The target is zebrafish (Danio rerio) laminin subunit gamma-1: RDDEGWKGKQRDDSSVPVQWSPSSGEISLISEDYFPIYFVAPDKFLHNQLLSYGQNLTLNFRIQRHDARLSAEDVVLEGSGLRVAVPLIAQGNSYPGEETQTFVFRLHDTTDYPWRPTIKHADFQKLLYNLTSIMIRGTYSAQSAGYLDNVSLVTARRGPGTPARWVEK

The starting antibody Fv, with its heavy (H:) and light (L:) chains each numbered sequentially: VH: QVQLQESGPGLVKPSETLSLTCTVSGFSLTDYYVHWIRQPPGKGLEWIGYIYYSGSTNYNPSLKSRVTISKDTSKNQVSLKLSSVTAADTAVYYCARLDFYWGYFDYWGQGTTVTVSS VL: DIVMTQSPDSLAVSLGERATINCKSSQSVSDEVAWYQQKPGQPPKLLINDASDRESGVPDRFSGSGYGTDFTLTISSLQAEDVAVYYCQQYYSTPLTFGQGTKLEIK

Predicted starting complex, target first:
Amino acid sequence: RDDEGWKGKQRDDSSVPVQWSPSSGEISLISEDYFPIYFVAPDKFLHNQLLSYGQNLTLNFRIQRHDARLSAEDVVLEGSGLRVAVPLIAQGNSYPGEETQTFVFRLHDTTDYPWRPTIKHADFQKLLYNLTSIMIRGTYSAQSAGYLDNVSLVTARRGPGTPARWVEK
Amino acid sequence: QVQLQESGPGLVKPSETLSLTCTVSGFSLTDYYVHWIRQPPGKGLEWIGYIYYSGSTNYNPSLKSRVTISKDTSKNQVSLKLSSVTAADTAVYYCARLDFYWGYFDYWGQGTTVTVSS
Amino acid sequence: DIVMTQSPDSLAVSLGERATINCKSSQSVSDEVAWYQQKPGQPPKLLINDASDRESGVPDRFSGSGYGTDFTLTISSLQAEDVAVYYCQQYYSTPLTFGQGTKLEIK
């Protein structure tokens, strides 16, 4: 199984199968209704990620249909009992479309398009110190699919962040 | 013009099955979901459930054991059956169109009153 | 189930005055709250979606606000035609749930 440990969940915590495409190396979620289904990151992106404070969470994403409706909670971080979220277009990202785009989210509590709710500098660091969940919304309309690739969590150290997806050989 | 209209018997005997039909026009059941919601006399609104495009269903857990929702896309109809009714099932029954993206209802039918009485 | 609790249960407001109706959810529902107006013998009518987005054709005197658990519907200058019962509804997760309603009357 080469979903790399990614899981699919609805907001009521019910599980939804994540699908994998060997030809494209993408994982996908398919929706029958309007309720968002989220890609849930595996353990390698979690726990102590404090070195990513002030750095980027990067992902490649596309949708099956260009008529998506975004929400306040398209990317969600949880840690140390704290929870913050942003819309997919936060921080200058373009509206998603049928062609793969790179989305970049700075893990910082600045005023430029802050994570919601607004939390203090120390609390954002506390969240990343014990990161328990990263959720990336995959579905944006009632009969659609979302495709995720190349999730990377950049660190302050020399060297790249960890990719979210494995290309199976 | 978007329109939804509920129909069915207004009186149902206890222990029997209540059966309603929602006929829609101005939109396609291949594009929008239609939900059932009910309102007992002088009380608030209770969501009943709906049927997915695939034919699977999502029902309020409080009613799940007694509810069957079905559709006939070629007739523009969504049907509700509620088995083993009691006086507590007396209500105005609405069908309502779900917004294309989210879980609120942009168009409602007029409602049909169902009374459960001996 | 997410419980939506409205306050007050009823409210009497003079014409032209501000009416405020509150809705509190038992857990965070983000901004995913809708408000409906229901007049006697009529189905509910959608007023507000996403906590603050007014539906087309809804007068400007209706406004909504809130995020998380605390939501407010405000009628800035009450008109006679605004006499109705008002319901909030969360659509964050199923089962979809409504508040118990707030009856608005002219004082």

All structures and binding effects here are model predictions, and experiments might show something different.

Step 1 applies H:Y33H + L:D50Q + L:Y92N to the starting design, the first template (the best design so far). This template has no reliable placement on the target, so the old residues have no assignable contacts. The short version for these edits: likely no change. The variant is just as poorly placed and is dropped.

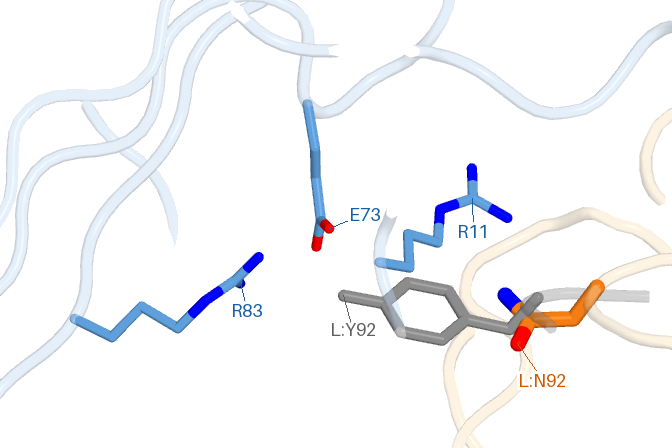
L:Y92N is shown with the old side chain in gray, the new one in orange, and target Arg11, Glu73 and Arg83 in blue. In every panel, a dashed line is a polar contact in that particular model; the text counts only contacts that most of the models share.

Step 2 makes H:S56K in CDR-H2, where the serine likewise has no defined partner. With the lysine introduced, predicted affinity holds at the same poor level. The added positive charge does not settle the Fv on the target, and the template stays.

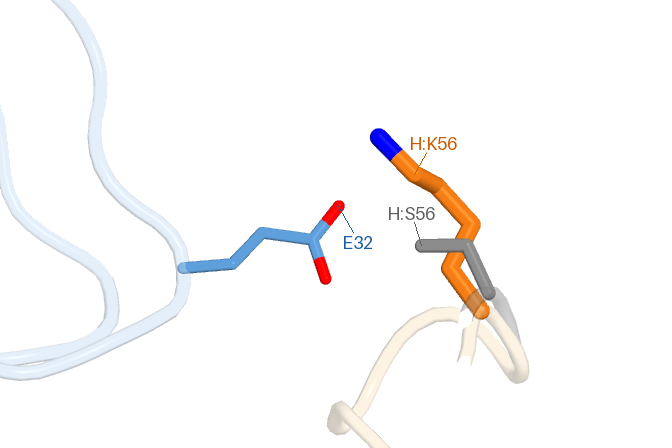
H:S56K is shown with target Glu32.

Step 3 combines H:Y53H + H:F100Y + L:D53T + L:T94R, in CDR-H2, H3, L2 and L3, again without known prior contacts. In simulations of the complex, this variant binds far more favorably than the template and replaces it.

A defined interface now appears. L:Arg94 forms salt bridges with target Asp12 and Asp33, hydrogen-bonds to Gln10 and rests against Phe35. H:His53 packs against and hydrogen-bonds to target Gln143, H:Tyr100 hydrogen-bonds to target Arg65, and L:Thr53 makes no lasting contact. A long cationic side chain suits the target's paired carboxylates, making L:Arg94 a plausible anchor, although the gain belongs to the four edits together.

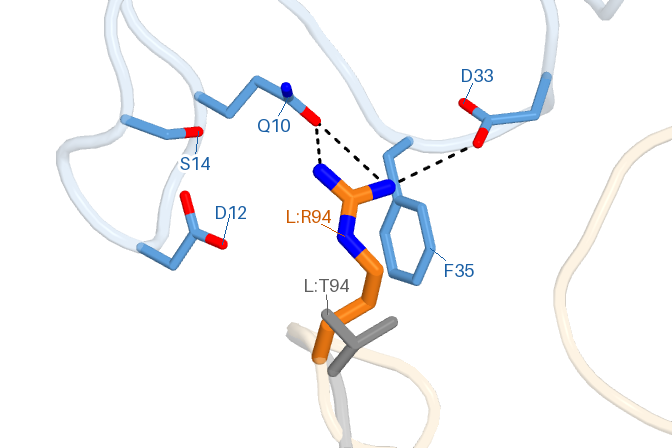
L:T94R is shown with target Gln10, Asp12, Ser14, Asp33 and Phe35.

Step 4 tests H:H53Y + L:S52Y. The histidine lies against target Gln143 and hydrogen-bonds to it, while the CDR-L2 serine has no stable partner. The binder with these edits is predicted to match the template, which is retained. H:Tyr53 keeps the packing without the hydrogen bond, and L:Tyr52 engages nothing, suggesting that this bond contributes little.

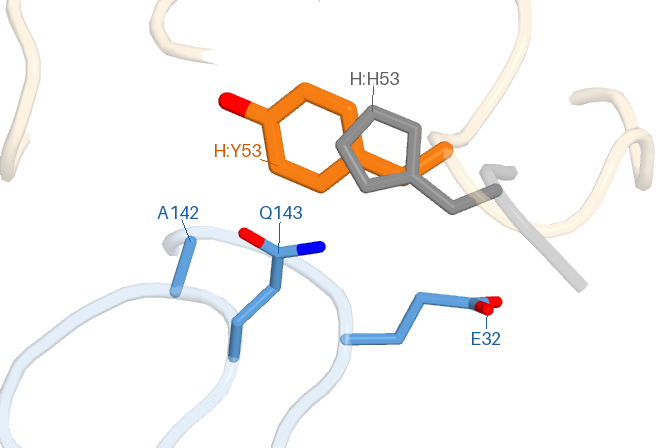
H:H53Y is shown with target Glu32, Ala142 and Gln143.

Step 5 makes H:H53Y + H:Y104E, replacing the same histidine and a CDR-H3 tyrosine that hydrogen-bonds to target Arg69. If these edits are made, binding is likely to be comparable, so the template stays. H:Tyr53 again lies against target Gln143. H:Glu104 finds no steady partner despite a charge that could complement arginine, and H:Tyr101 loses its packing with target Ser141. These contacts appear dispensable in this setting.

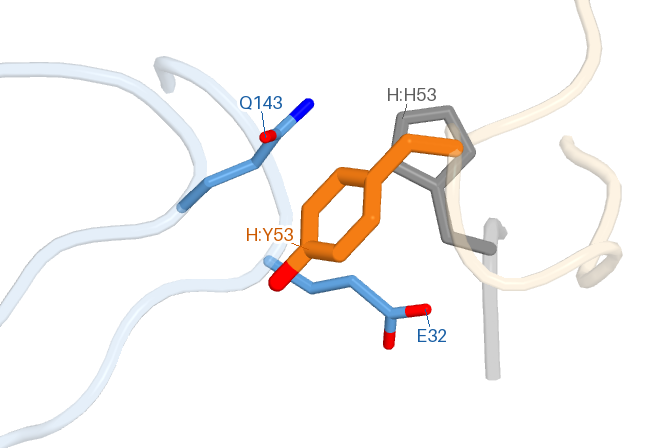
H:H53Y is shown with target Glu32 and Gln143.

Step 6 introduces H:D31E + H:D99G + L:S93K + L:L96H. In the template, H:Asp31 of CDR-H1 grazes target Gln143, and H:Asp99 of CDR-H3 forms a salt bridge with target Arg69. In CDR-L3, L:Ser93 brushes target Arg11 and Phe35, and L:Leu96 packs against that phenylalanine. The short version for this set: likely better binding. It becomes the template.

L:His96 now packs against and hydrogen-bonds to target Tyr34, L:Lys93 lies along target Arg11, and L:Tyr92 gains a hydrogen bond to target Arg83. Neither new heavy-chain residue holds a contact, H:Tyr52 leaves target Glu32, and H:His53 loses its hydrogen bond. Histidine offers a tyrosine both a ring and a polar partner, so a better CDR-L3 fit may outweigh these losses, though no edit is isolated.

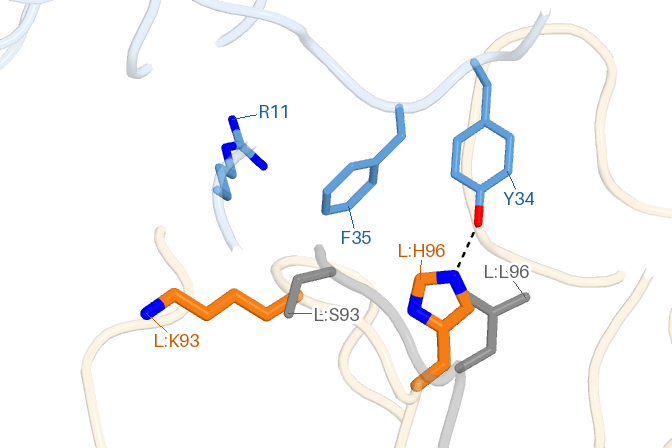
L:L96H + L:S93K are shown with target Arg11, Tyr34 and Phe35.

Step 7 makes H:G99D + L:D31Y. The glycine has no stable contact, and the CDR-L1 aspartate only skims target Ala72. With the pair introduced, predicted affinity falls sharply, and the variant is dropped.

H:Asp99 restores the salt bridge to target Arg69, while L:Tyr31 packs against target Ser71 and Ala72 and hydrogen-bonds to the latter's backbone. These added contacts do not explain the loss. The tyrosine's bulk or the relocation of a negative charge could be costly, but the two edits are not separated.

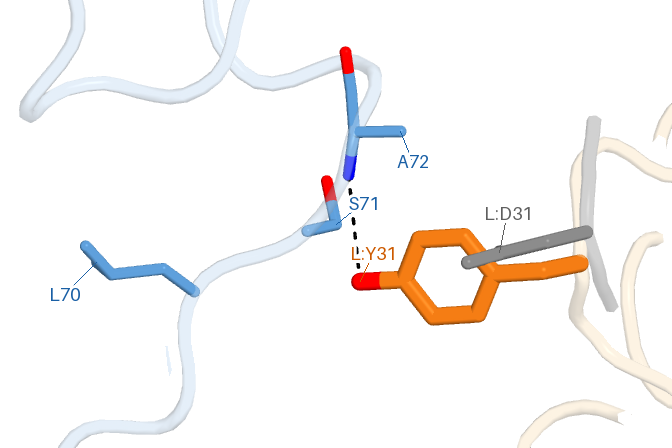
L:D31Y is shown with target Leu70, Ser71 and Ala72.

Step 8 tests H:H35I + L:K93V. The CDR-H1 histidine sits against target Tyr34, and the lysine against target Arg11. In simulations, the variant binds about as favorably as the template and is not adopted.

L:Val93 keeps the Arg11 packing, which evidently needs no positive charge, whereas H:Ile35 loses touch with Tyr34. The heavy chain trades contacts elsewhere: gains include a hydrogen bond from the H:Leu98 backbone to target Tyr34, and losses include one from H:Tyr101 to the backbone of target Asp67. These shifts may roughly cancel.

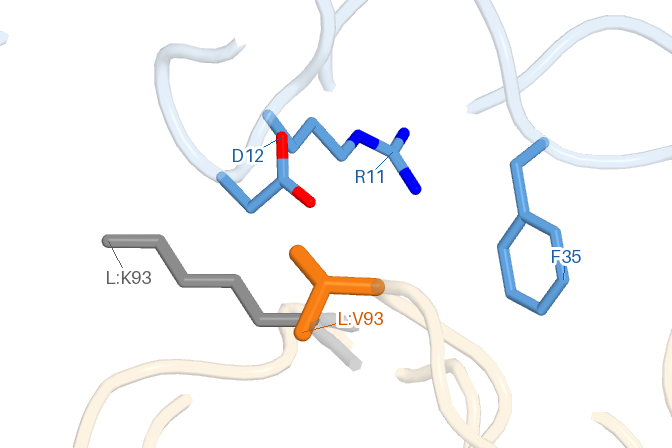
L:K93V is shown with target Arg11, Asp12 and Phe35.

Step 9 applies H:G99Y + H:Y100E + L:T53D. Of the old residues, only H:Tyr100 reaches the target, with a glancing contact at Asp67. The binder with these edits is predicted to outbind the template slightly and takes its place.

H:Tyr99 just brushes target Arg69, and neither new acidic residue has a steady partner. H:Tyr52 regains packing with target Glu32 and H:Tyr101 adds target Ala142. In exchange, H:Tyr33 leaves target Asp33, the H:Ser54 backbone loses its bond to target Glu32, and L:Arg94 loses its bridge to target Asp12. The contacts give no clear reason for the small gain.

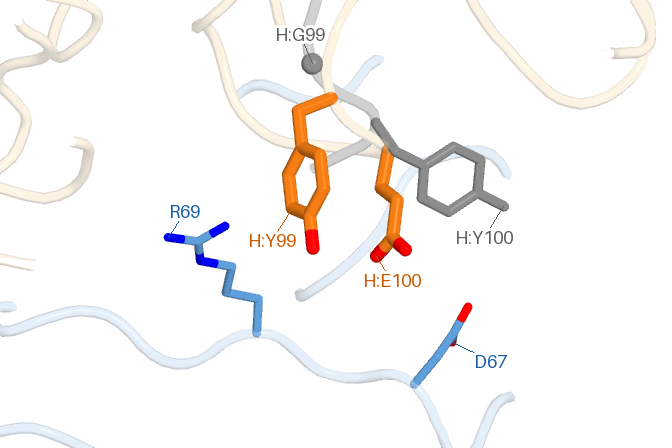
H:Y100E + H:G99Y are shown with target Asp67 and Arg69.

Step 10 makes H:H35I alone, replacing the histidine that lies against target Tyr34. If this edit is made, binding is likely to be poorer, and the template is kept.

The isoleucine makes no lasting contact, and H:Tyr33 and H:Tyr50 also come away from Tyr34. New contacts from H:Ser56 to target Glu32 and from H:Glu100 to target Arg65 and Ala142 do not compensate. The histidine probably helps hold a cluster of rings around Tyr34. Its removal is tolerated in step 8, where the surrounding sequence differs and those neighboring ring contacts are not lost, so the cost appears to depend on context.

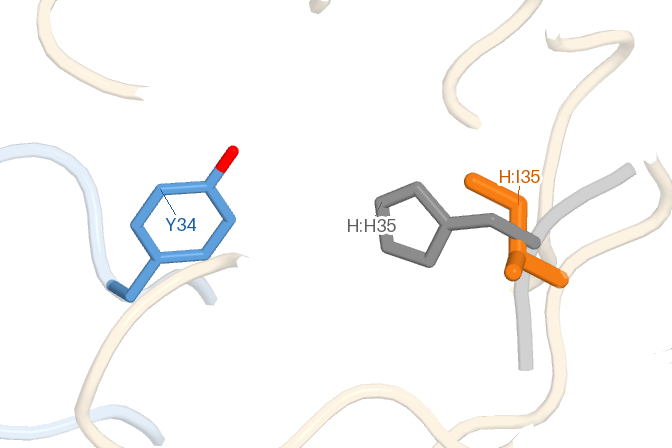
H:H35I is shown with target Tyr34.

Step 11 combines H:L98Y + H:W102L + L:S30F. In CDR-H3, the leucine contacts target Tyr34 and the tryptophan spans target Arg69, Ser71 and Arg137; in CDR-L1, the serine meets target Glu73. The short version for this combination: likely much worse binding. It is discarded.

The Fv no longer adopts a dependable position on the target. Leucine lacks the broad aromatic face that tryptophan offers to arginines, and the larger rings at H:98 and L:30 may crowd their sites. Any of these could contribute.

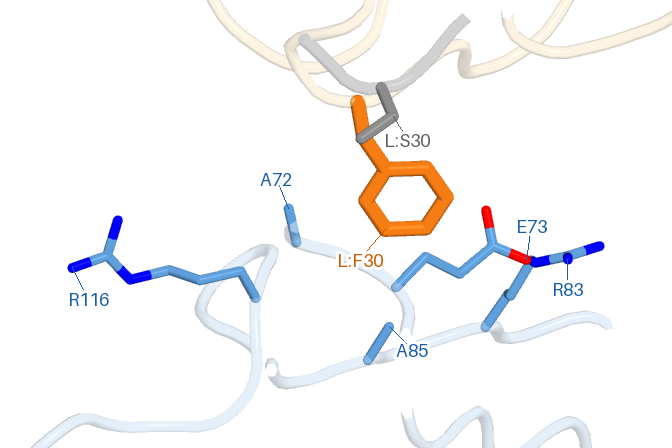
L:S30F is shown with target Ala72, Glu73, Arg83, Ala85 and Arg116.

Step 12 makes H:E100P + L:S52D + L:D53T at three positions without stable target contacts. With these edits introduced, computed affinity holds steady, and the template stays. H:Pro100 grazes target Arg69, and both CDR-L2 residues remain unengaged. Nearby contacts reshuffle, with H:Tyr101 gaining a hydrogen bond to target Asp67 and H:Tyr52 losing one to target Asp33. The edited positions probably tolerate varied chemistry because they are peripheral.

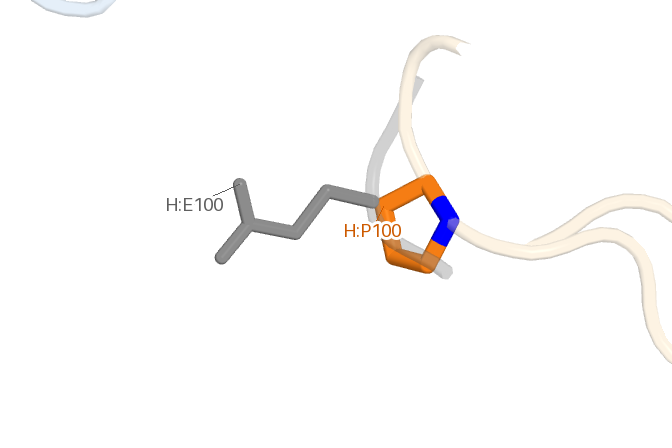
H:E100P is shown with no target residue near enough to be drawn.

Step 13 tests H:Y33W + L:D53T. The CDR-H1 tyrosine hydrogen-bonds to the backbone of target Glu32 and packs against target Tyr34, while the aspartate has no steady partner. In simulations, the variant binds about as favorably as the template and is not carried forward.

H:Trp33 covers target Asp33, Tyr34 and Ala142 but lacks the backbone bond, so broader packing may offset a lost polar contact. L:Thr53 stays unengaged. Gains elsewhere, including a salt bridge from H:Glu100 to target Arg69, bring no evident net benefit.

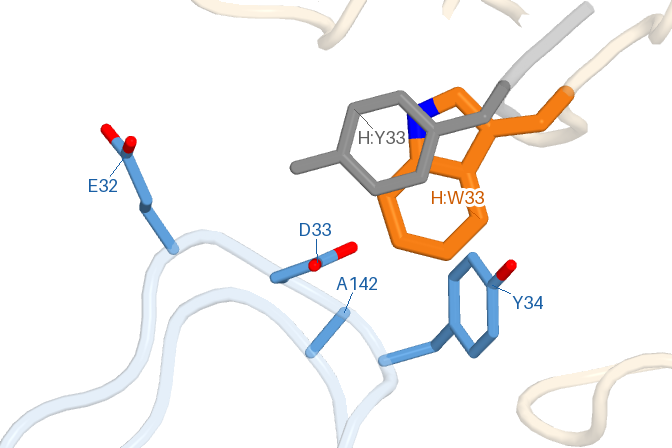
H:Y33W is shown with target Glu32, Asp33, Tyr34 and Ala142.

Step 14 applies H:Y33W + H:Y99D + H:E100Y. Beforehand, H:Tyr33 engages target Glu32 and Tyr34, H:Tyr99 lightly touches target Arg69, and H:Glu100 has no lasting contact. The edited binder is predicted to match the template, which is retained.

H:Trp33 packs against target Glu32, Asp33 and Ala142, H:Asp99 bridges to target Arg69, and H:Tyr100 hydrogen-bonds to target Arg65 and Asp67. Contacts lost by H:Tyr52 and H:Tyr101 may balance these gains. The tolerance of H:Asp99 here points toward L:D31Y as the likelier liability in step 7, without proving it.

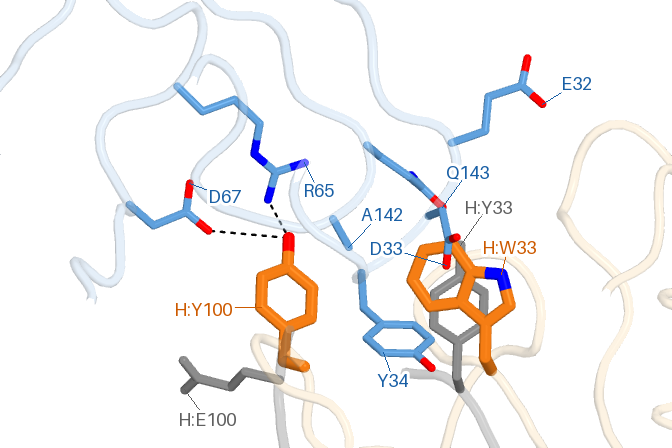
H:Y33W + H:E100Y are shown with target Glu32, Asp33, Tyr34, Arg65, Asp67, Ala142 and Gln143.

The best design overall is the template from step 9: VH: QVQLQESGPGLVKPSETLSLTCTVSGFSLTEYYVHWIRQPPGKGLEWIGYIYHSGSTNYNPSLKSRVTISKDTSKNQVSLKLSSVTAADTAVYYCARLYEYWGYFDYWGQGTTVTVSS VL: DIVMTQSPDSLAVSLGERATINCKSSQSVSDEVAWYQQKPGQPPKLLINDASDRESGVPDRFSGSGYGTDFTLTISSLQAEDVAVYYCQQYYKRPHTFGQGTKLEIK

It differs from the start by H:D31E + H:Y53H + H:D99Y + H:F100E + L:S93K + L:T94R + L:L96H. It is predicted to bind far better than the starting Fv, with moderate confidence in the modelled interface.

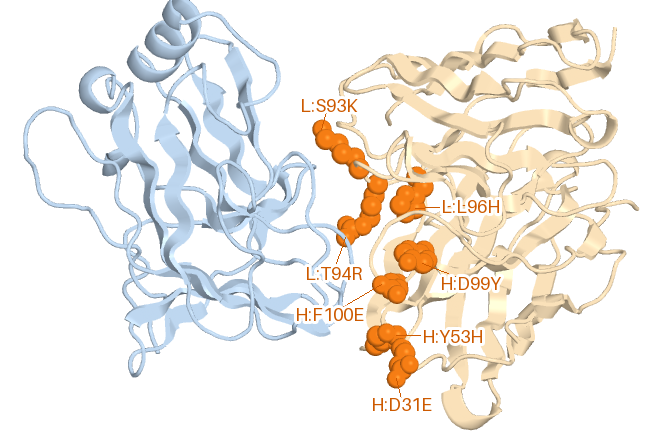
The whole final complex is shown with the target in pale blue, the binder in pale orange, and side chains that differ from the start as orange spheres.

Against this target, the predictions favor a binder that surrounds the loop from Glu32 to Phe35 with rings and hydrogen-bonding groups. H:Tyr33, H:His35, H:Tyr50, H:Leu98 and L:His96 enclose target Tyr34, while hydroxyl-bearing H:Tyr50, H:Tyr52 and H:Ser54 meet the loop's acids. Arginine at L:94 adds a complementary charge for target Asp33, and L:Tyr92 extends the interface to target Arg11, Glu73 and Arg83. Around target Arg69, the favored design places aromatic H:Tyr101, H:Trp102 and H:Tyr104 together with acidic L:Asp50, while L:Glu32 pairs with target Arg11.

The predictions leave latitude at H:53, H:99, H:100, L:52, L:53 and L:93, and in the combinations tried they accept tryptophan at H:33 and glutamate at H:104. They disfavor loosening the cluster around target Tyr34. They also argue for caution with large rings at L:30, L:31 or H:98 and with a smaller side chain at H:102, although these edits appear only in combination. Extra salt bridges to target Arg65 or Arg69 do not reliably improve predicted binding.